# Mutating a minibinder against a Granulibacter outer membrane protein

The target is an outer membrane protein from Granulibacter bethesdensis, possibly a single domain of it.

Target sequence: MQTMTRVDRNGFDRTGRFRSFGQRMAGILSVAGLLLLTACFHHPAQNYFIFFAPDASQPKADSLPILKVAVTYAKDHPDQNIIVVGYTDPVGSAKDNHDLSEERADTIRKDLIKAGIPQARITARGHGQTQPEWNNQESRRVEIRFEHP

The starting design is a 79-residue minibinder: DEKLLKELKKRFPPRRAYIIFVIAQNVKDQKKKAEALKDDPDSPEAKEINLIINILYEQLMNMVGDDKKAKKAIKEYLQ

The two are predicted to dock like this:
Amino acid sequence: MQTMTRVDRNGFDRTGRFRSFGQRMAGILSVAGLLLLTACFHHPAQNYFIFFAPDASQPKADSLPILKVAVTYAKDHPDQNIIVVGYTDPVGSAKDNHDLSEERADTIRKDLIKAGIPQARITARGHGQTQPEWNNQESRRVEIRFEHP
Amino acid sequence: DEKLLKELKKRFPPRRAYIIFVIAQNVKDQKKKAEALKDDPDSPEAKEINLIINILYEQLMNMVGDDKKAKKAIKEYLQ
């Protein structure tokens, strides 16, 4: 048979050991490689928090530099889509809190677009109120989540 | 990384521990950028990164409060 062992230079050298081509495939495409791929799908590539005062739909002033960091990251990673999720604390009605969380997310979406991020990369939604066990200040936020390509 | 999150979960509710952990990661990322600029520390870029680090670190410490063990774990993570 053709012993151009380069036969599969990609894959082999079976000088008397050709029957090992299955081992070669198994060894190269191991479970470890698959596990790494699945792990990537479970975590965002990056995440940033923007905080808000009570009833405000505009970010607190000290979150504006963090928004700038998020914009810089977005420009450095044009292949990552962006999920923007707004939250409120549990004070008030669930409907008003859902509406406010939508406004907060939309404010940040508009800020990203104004900074030059393509609208097609951005999905924005309101989550509504956070669970009661959270600190109210920490609940009043937008999360900017970057997806793996 | 996962070690810090496990330590924080011992001291805070799981979702709060996660937020603290993400902000700590943000600080670490910015400190890495600042290290890349160590030969030009007075540049506008380096000054801006250090301002961001201070803002994030203040947010982190406010969330941790007076929990000394959590503060120690975070400082070790950021070294």

The target's site includes a strand bearing Q46, N47, Y48, F49 and F51, a helical stretch from D62 to V69, and a patch formed by W134, Q137, E138 and R141. The binder meets it with its second and third helices.

All structures and outcomes here are computed predictions, not measurements. Each candidate is compared with the working design, the best so far.

## Around the target's aromatic strand

Is the K6E+M63I variant predicted to be the better binder? Binder K6, in the first helix, has no steady target contact, while M63, in the third, rests against target E138.

Result: Yes, predicted better, and it becomes the working design. I63 still meets target E138 and E6 gains no partner, so the contacts do not explain the gain.

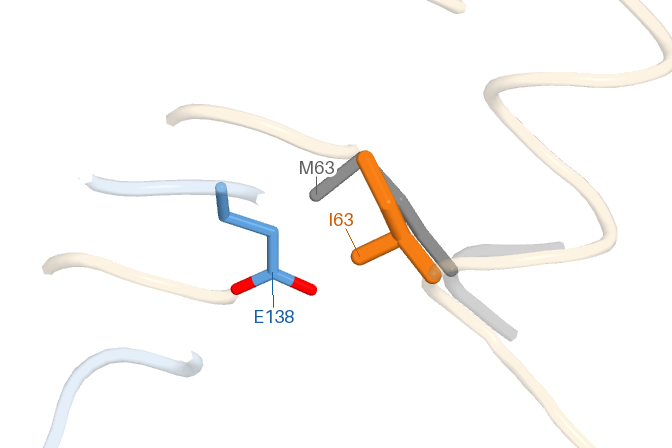
M63I beside target E138, with the old side chain gray, the new one orange and target residues blue. Here and below, any dashes link polar atoms that lie close in one sampled model; only those that persist from model to model count as bonds in the text.

What affinity change is expected for Y18H+L56V? Binder Y18, in the second helix, hydrogen-bonds to target N47, and L56, in the third, touches target I66.

Result: None to speak of is predicted, so the working design stays. H18 only grazes target N47, V56 keeps target I66, and binder I63 picks up target F51. These smaller side chains seem tolerated together.

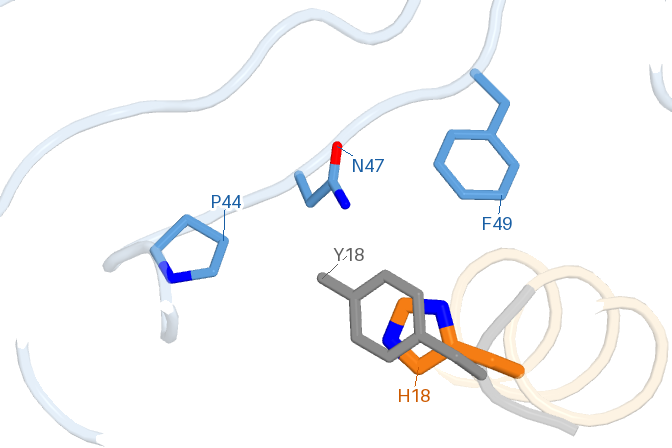
Y18H with target P44, N47 and F49.

True or false: would I19M+I63N favor binding? Binder I19, in the second helix, lies against target F49 and W134, and I63 against target E138.

Result: False; predicted binding is about the same, and neither mutation is kept. M19 additionally reaches target E138 and R141, and N63 still touches E138. Binder R15 gains a salt bridge to target E143 while R16 loses its own to E138, so gains and losses may cancel.

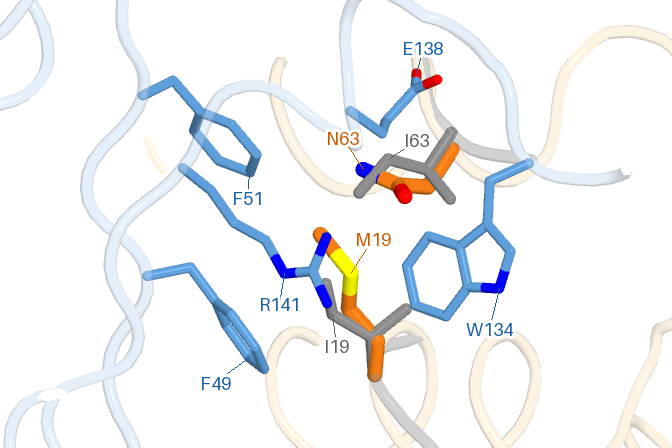
I19M+I63N with target F49, W134, E138 and R141, the old binder laid onto the new pose.

Imagine the working design with N26S+I63Y: how would its affinity compare? Binder N26, in the second helix, hydrogen-bonds to the backbone of target N47 and leans on Y48. Binder I63 touches target E138.

Result: Far lower predicted affinity. S26 hardly reaches the strand, and binder D29 loses its hydrogen bond to target Q46. Y63 adds target F51 and W134 and bonds to the E138 backbone. The loosened hold on the strand is a plausible cause, though the bulky tyrosine may contribute.

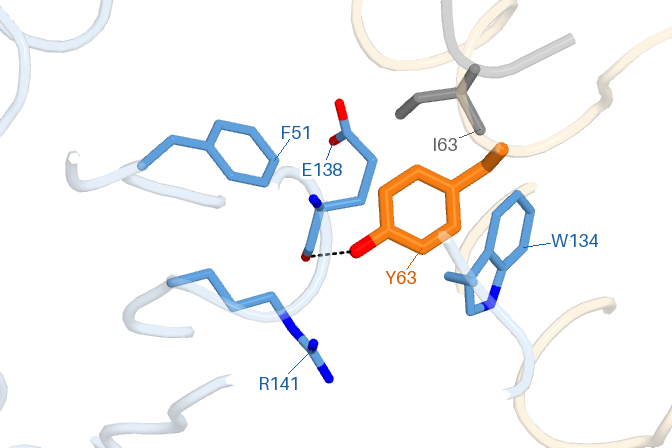
I63Y with target F51, W134, E138 and R141.

Does Y18E+N26E+D29E strengthen, weaken or preserve binding? These second-helix residues hydrogen-bond to target N47, the N47 backbone and Q46, respectively.

Result: It weakens binding greatly, by this prediction. E26 bonds to target Q46 and Y48, but the original hydrogen bonds vanish, the pose shifts, and binder V22 leaves target F49. Glutamate cannot donate a hydrogen bond as asparagine can, which may matter beside a backbone.

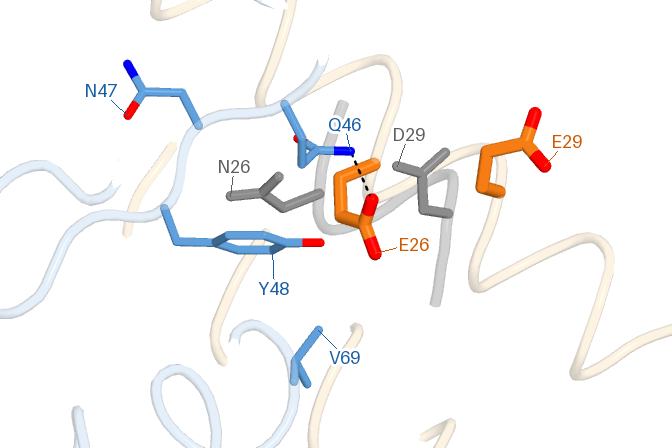
N26E+D29E with target Q46, N47, Y48 and V69.

Is L56F+I63R favorable or unfavorable for binding? Binder L56 contacts target I66, and I63 contacts target E138.

Result: Predicted unfavorable. F56 adds target Y48, while R63 adds target F51 and a salt bridge to E138. The contacts do not account for the decline, though larger side chains could crowd the interface.

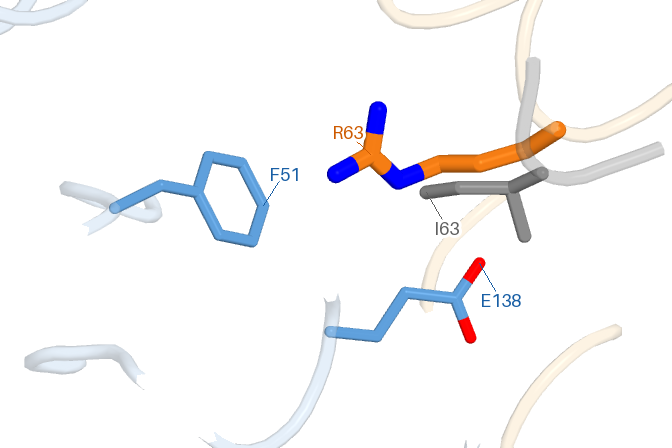
I63R with target F51 and E138.

Is R15D+V22E predicted to be the better binder? In the second helix, R15 lies against target W134, and V22 against target N47 and F49.

Result: No, predicted worse. Both positions keep their partners and E22 hydrogen-bonds to target N47, but the pose shifts. Pressing a charge against the nonpolar ring of F49 may cost more than that bond returns.

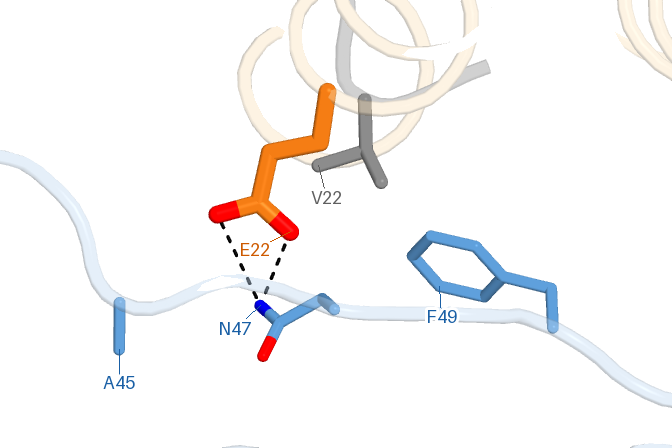
V22E with target A45, N47 and F49.

What affinity change is expected for R15I+R16K+N26L? Binder R15 touches target W134, its neighbor R16 forms a salt bridge with target E138, and N26 bonds to the target's N47 backbone.

Result: A large predicted decrease. K16 preserves the bridge, but I15 only brushes target W134. L26 touches target Y48 without the backbone bond, and binder D29 and Q30 lose target Q46 and V69. Nonpolar contact alone seems insufficient at position 26.

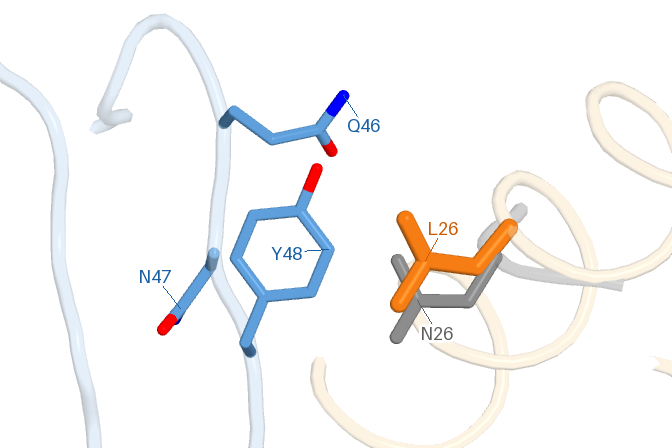
N26L with target Q46, N47 and Y48.

## The target's helix and the neighboring strand

True or false: would Y18L+Q30E+I55Y favor binding? Binder Y18 bonds to target N47, and Q30, in the same helix, touches target V69. Third-helix I55 nestles against target D62, P65 and I66.

Result: False; it is predicted to disfavor binding strongly. L18 has no steady contact, and E30 keeps target V69. Y55 trades target P65 for a hydrogen bond to S63. Its ring may fit the helix poorly, but the mutations cannot be separated here.

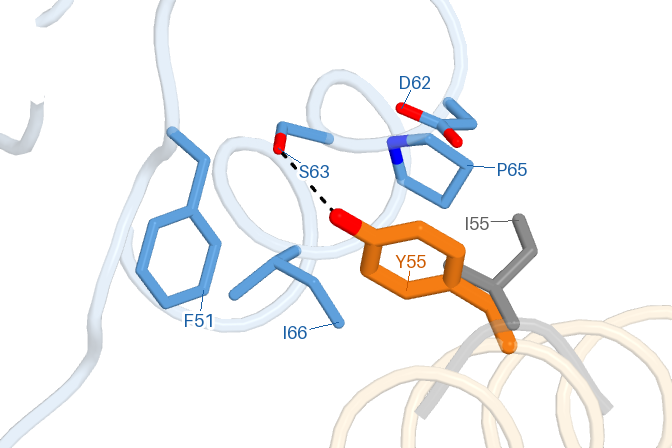
I55Y with target D62, S63, P65 and I66.

How would affinity compare in a version differing only by I19V+I55K? Binder I19 sits on target F49 and W134, and I55 on target D62, P65 and I66.

Result: Lower predicted affinity. V19 keeps both aromatic partners, whereas K55 scarcely meets the target helix. Lost nonpolar packing is the likelier cause, despite a new hydrogen bond from binder Q59 to target S63.

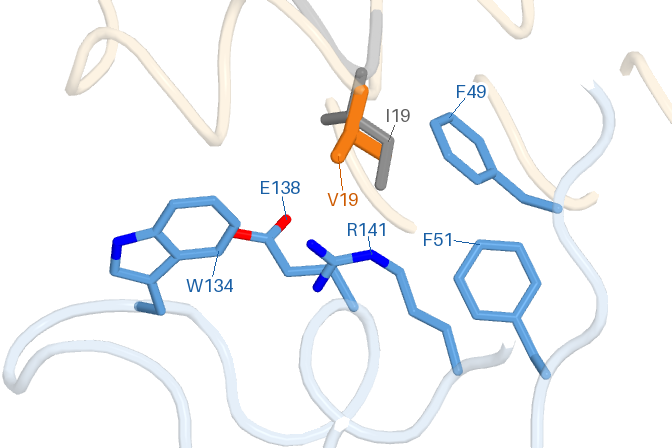
I19V with target F49, F51, W134, E138 and R141.

Does I19V+I55Y strengthen, weaken or preserve binding? Again, the original isoleucines face target F49 and W134 and the helix around target P65.

Result: It weakens binding sharply, as modelled. V19 retains its partners, and Y55 again bonds to target S63 and leaves P65. Only position 55 differs from the previous candidate, so tyrosine appears even less suitable there than lysine, perhaps because of its bulk.

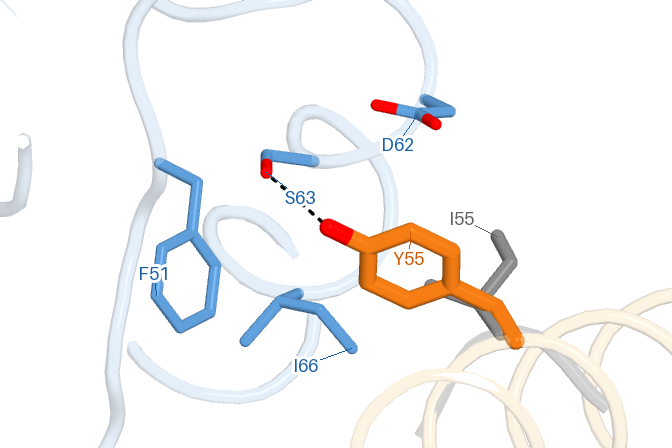
I55Y with target F51, D62, S63 and I66, the old binder laid onto the new pose.

Is N26E+I55T+I63Y favorable or unfavorable? Binder N26 holds the target's N47 backbone, I55 meets target D62, P65 and I66, and I63 touches target E138.

Result: Predicted highly unfavorable. E26 loses the backbone bond, binder D29 lets go of target Q46, and T55 keeps only target I66. Y63 gains target F51 and a bond to the E138 backbone, which apparently cannot offset losses on both strand and helix.

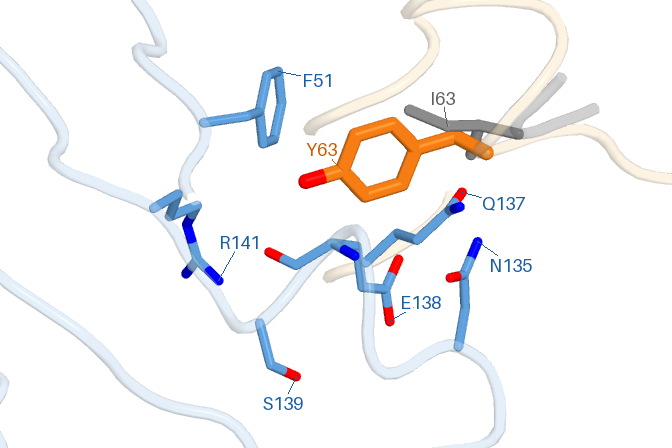
I63Y with target F51, Q137, E138 and R141.

Is P13R+I55Y predicted to be the better binder? P13, in a binder loop, grazes target E133, while I55 lies on target D62, P65 and I66.

Result: No, predicted far worse. R13 settles against target E133, and Y55 once more exchanges target P65 for S63. The same outcome with different companion mutations casts suspicion on the tyrosine.

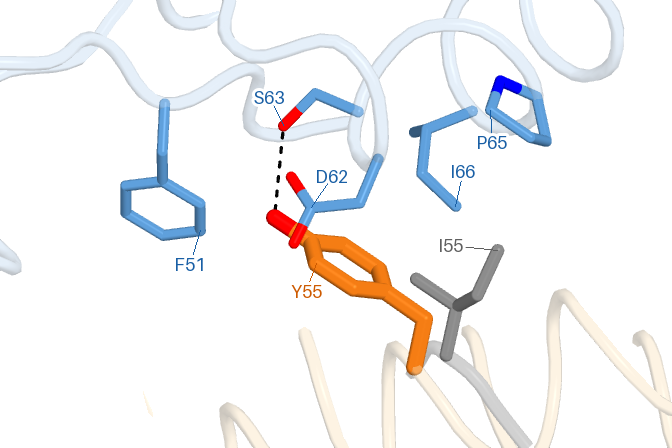
I55Y with target F51, D62, S63, P65 and I66.

## From target E138 across to Q46

What affinity change is expected for R16Y+Q59V? Binder R16 pairs with the charge of target E138, and third-helix Q59 rests on target F51.

Result: A large predicted decrease. This candidate cannot be placed reliably on the target, so its contacts are unknown. Tyrosine cannot form the salt bridge and valine has less reach than glutamine, and either could matter.

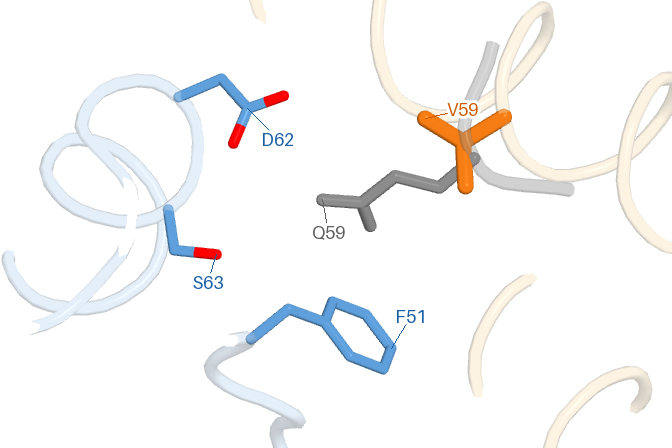
Q59V with target F51, D62 and S63, the variant laid onto the earlier design's pose.

True or false: would I19V+N26G+D29S favor binding? Binder I19 touches target F49 and W134, while N26 and D29 bond to the target's N47 backbone and Q46.

Result: False; it is predicted to disfavor binding heavily. G26 and S29 make no lasting contact, V19 keeps only target F49, and the pose shifts. The shortened residues probably cannot anchor the second helix to the strand.

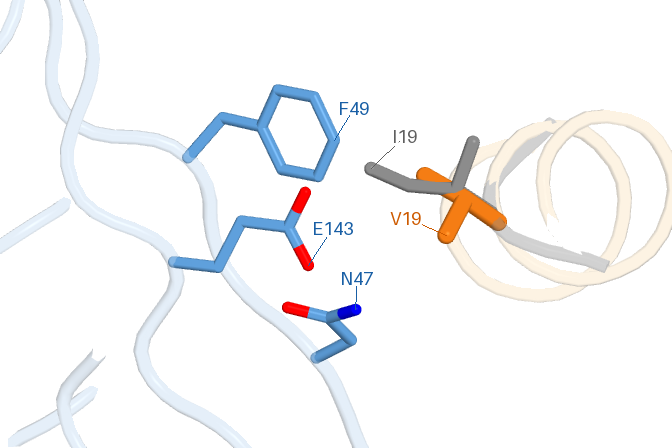
I19V with target N47, F49 and E143, the old binder laid onto the new pose.

Imagine the working design with R15E+N62D+I63L: how would its affinity compare? Binder R15 lies against target W134, third-helix N62 has no steady contact, and I63 touches target E138.

Result: Higher predicted affinity, and this becomes the working design. E15 meets target T130 and W134 and forms a salt bridge with R141. Binder D62 hydrogen-bonds to target Q137, and L63 keeps target E138. Binder Y18 gains target F49 and E143, while P13 takes up target W134 as I19 leaves it.

In the starting design R15 sits near the like-charged target R141, so the reversal plausibly turns repulsion into attraction. The shorter aspartate, tried earlier with V22E, makes no such bridge. Still, no single mutation can be given the credit.

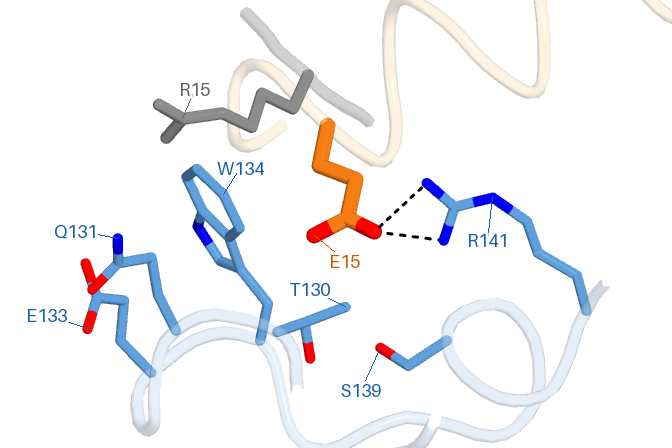
R15E with target T130, W134 and R141.

Does D29E+E58A+L63I strengthen, weaken or preserve binding? Binder D29 bonds to target Q46, third-helix E58 has no steady partner, and L63 touches target E138.

Result: It preserves binding, by this prediction, and the working design stays. E29 keeps the bond to target Q46 and adds one to Y48, A58 remains free, and I63 keeps target E138. The extra hydrogen bond brings no evident net benefit.

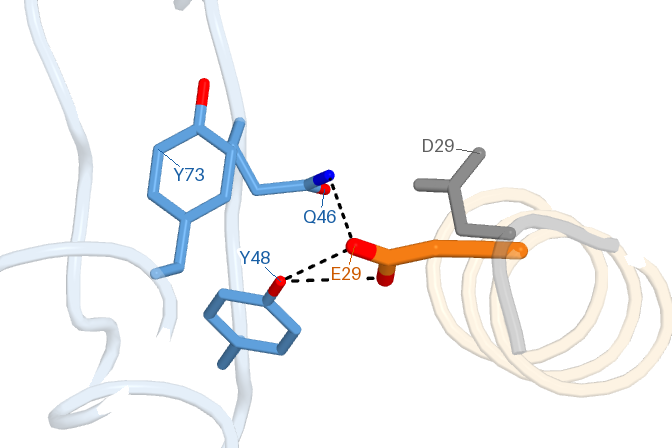
D29E with target Q46, Y48 and Y73.

Is Q25K+D40K+L63I favorable or unfavorable? Binder Q25, in the second helix, and D40, in a loop, lack steady target contacts, while L63 meets target E138.

Result: Neither; it is predicted neutral and is not kept. K25 just skims target Q46, K40 finds no partner, and I63 stays on target E138. The new charges probably lie too far out to matter.

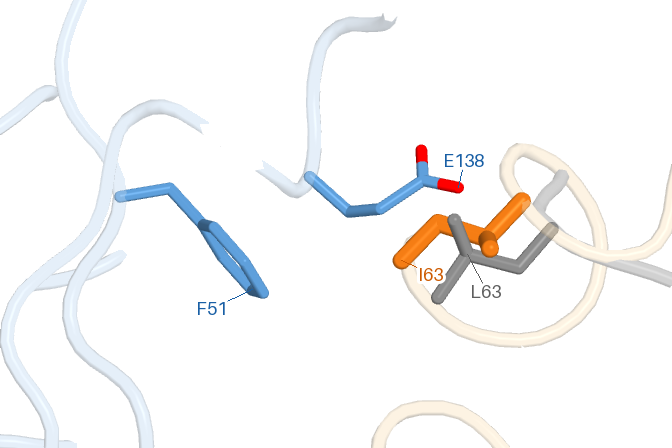
L63I with target F51 and E138.

## The interface as a whole

The best design carries K6E+R15E+N62D+M63L relative to the start. It is predicted to bind far better than the starting design, and its interface is modelled with confidence.

Final sequence: DEKLLEELKKRFPPERAYIIFVIAQNVKDQKKKAEALKDDPDSPEAKEINLIINILYEQLMDLVGDDKKAKKAIKEYLQ

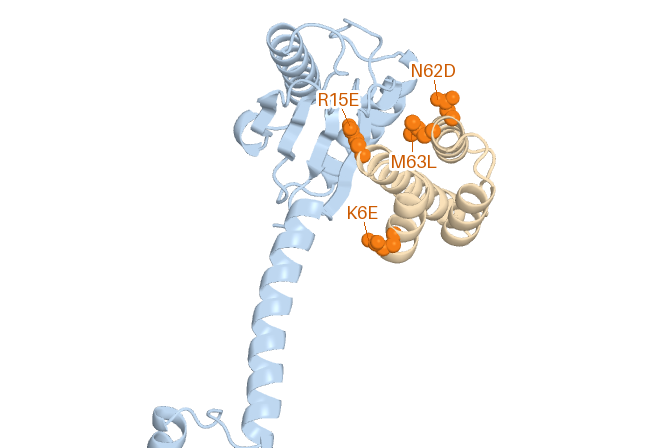
The final complex, with the target pale blue, the binder pale orange and side chains that differ from the start as orange spheres.

What does this target want from a binder? Because mutations come in groups, the answer for each position is an inference. Along the strand, the predictions favor asparagine at binder position 26, bonded to the target's N47 backbone; every candidate replacing it fares far worse. They also favor aspartate or glutamate at 29 for target Q46, and nonpolar residues at 19 and 22 over target F49.

Against the target helix, they favor isoleucine at binder position 55 and leucine or valine at 56, with Q59 retained nearby on target F51. At the charged patch, they favor glutamate at binder position 15 for target R141, arginine at 16 for target E138, aspartate at 62 for target Q137, and leucine or isoleucine at 63.

The predictions argue against tyrosine, lysine or threonine at binder position 55 and, less firmly, against a charge at 22, phenylalanine at 56, and tyrosine or arginine at 63. Added contacts elsewhere do not appear to compensate for losing the strand's hydrogen bonds or the close nonpolar fit on the helix.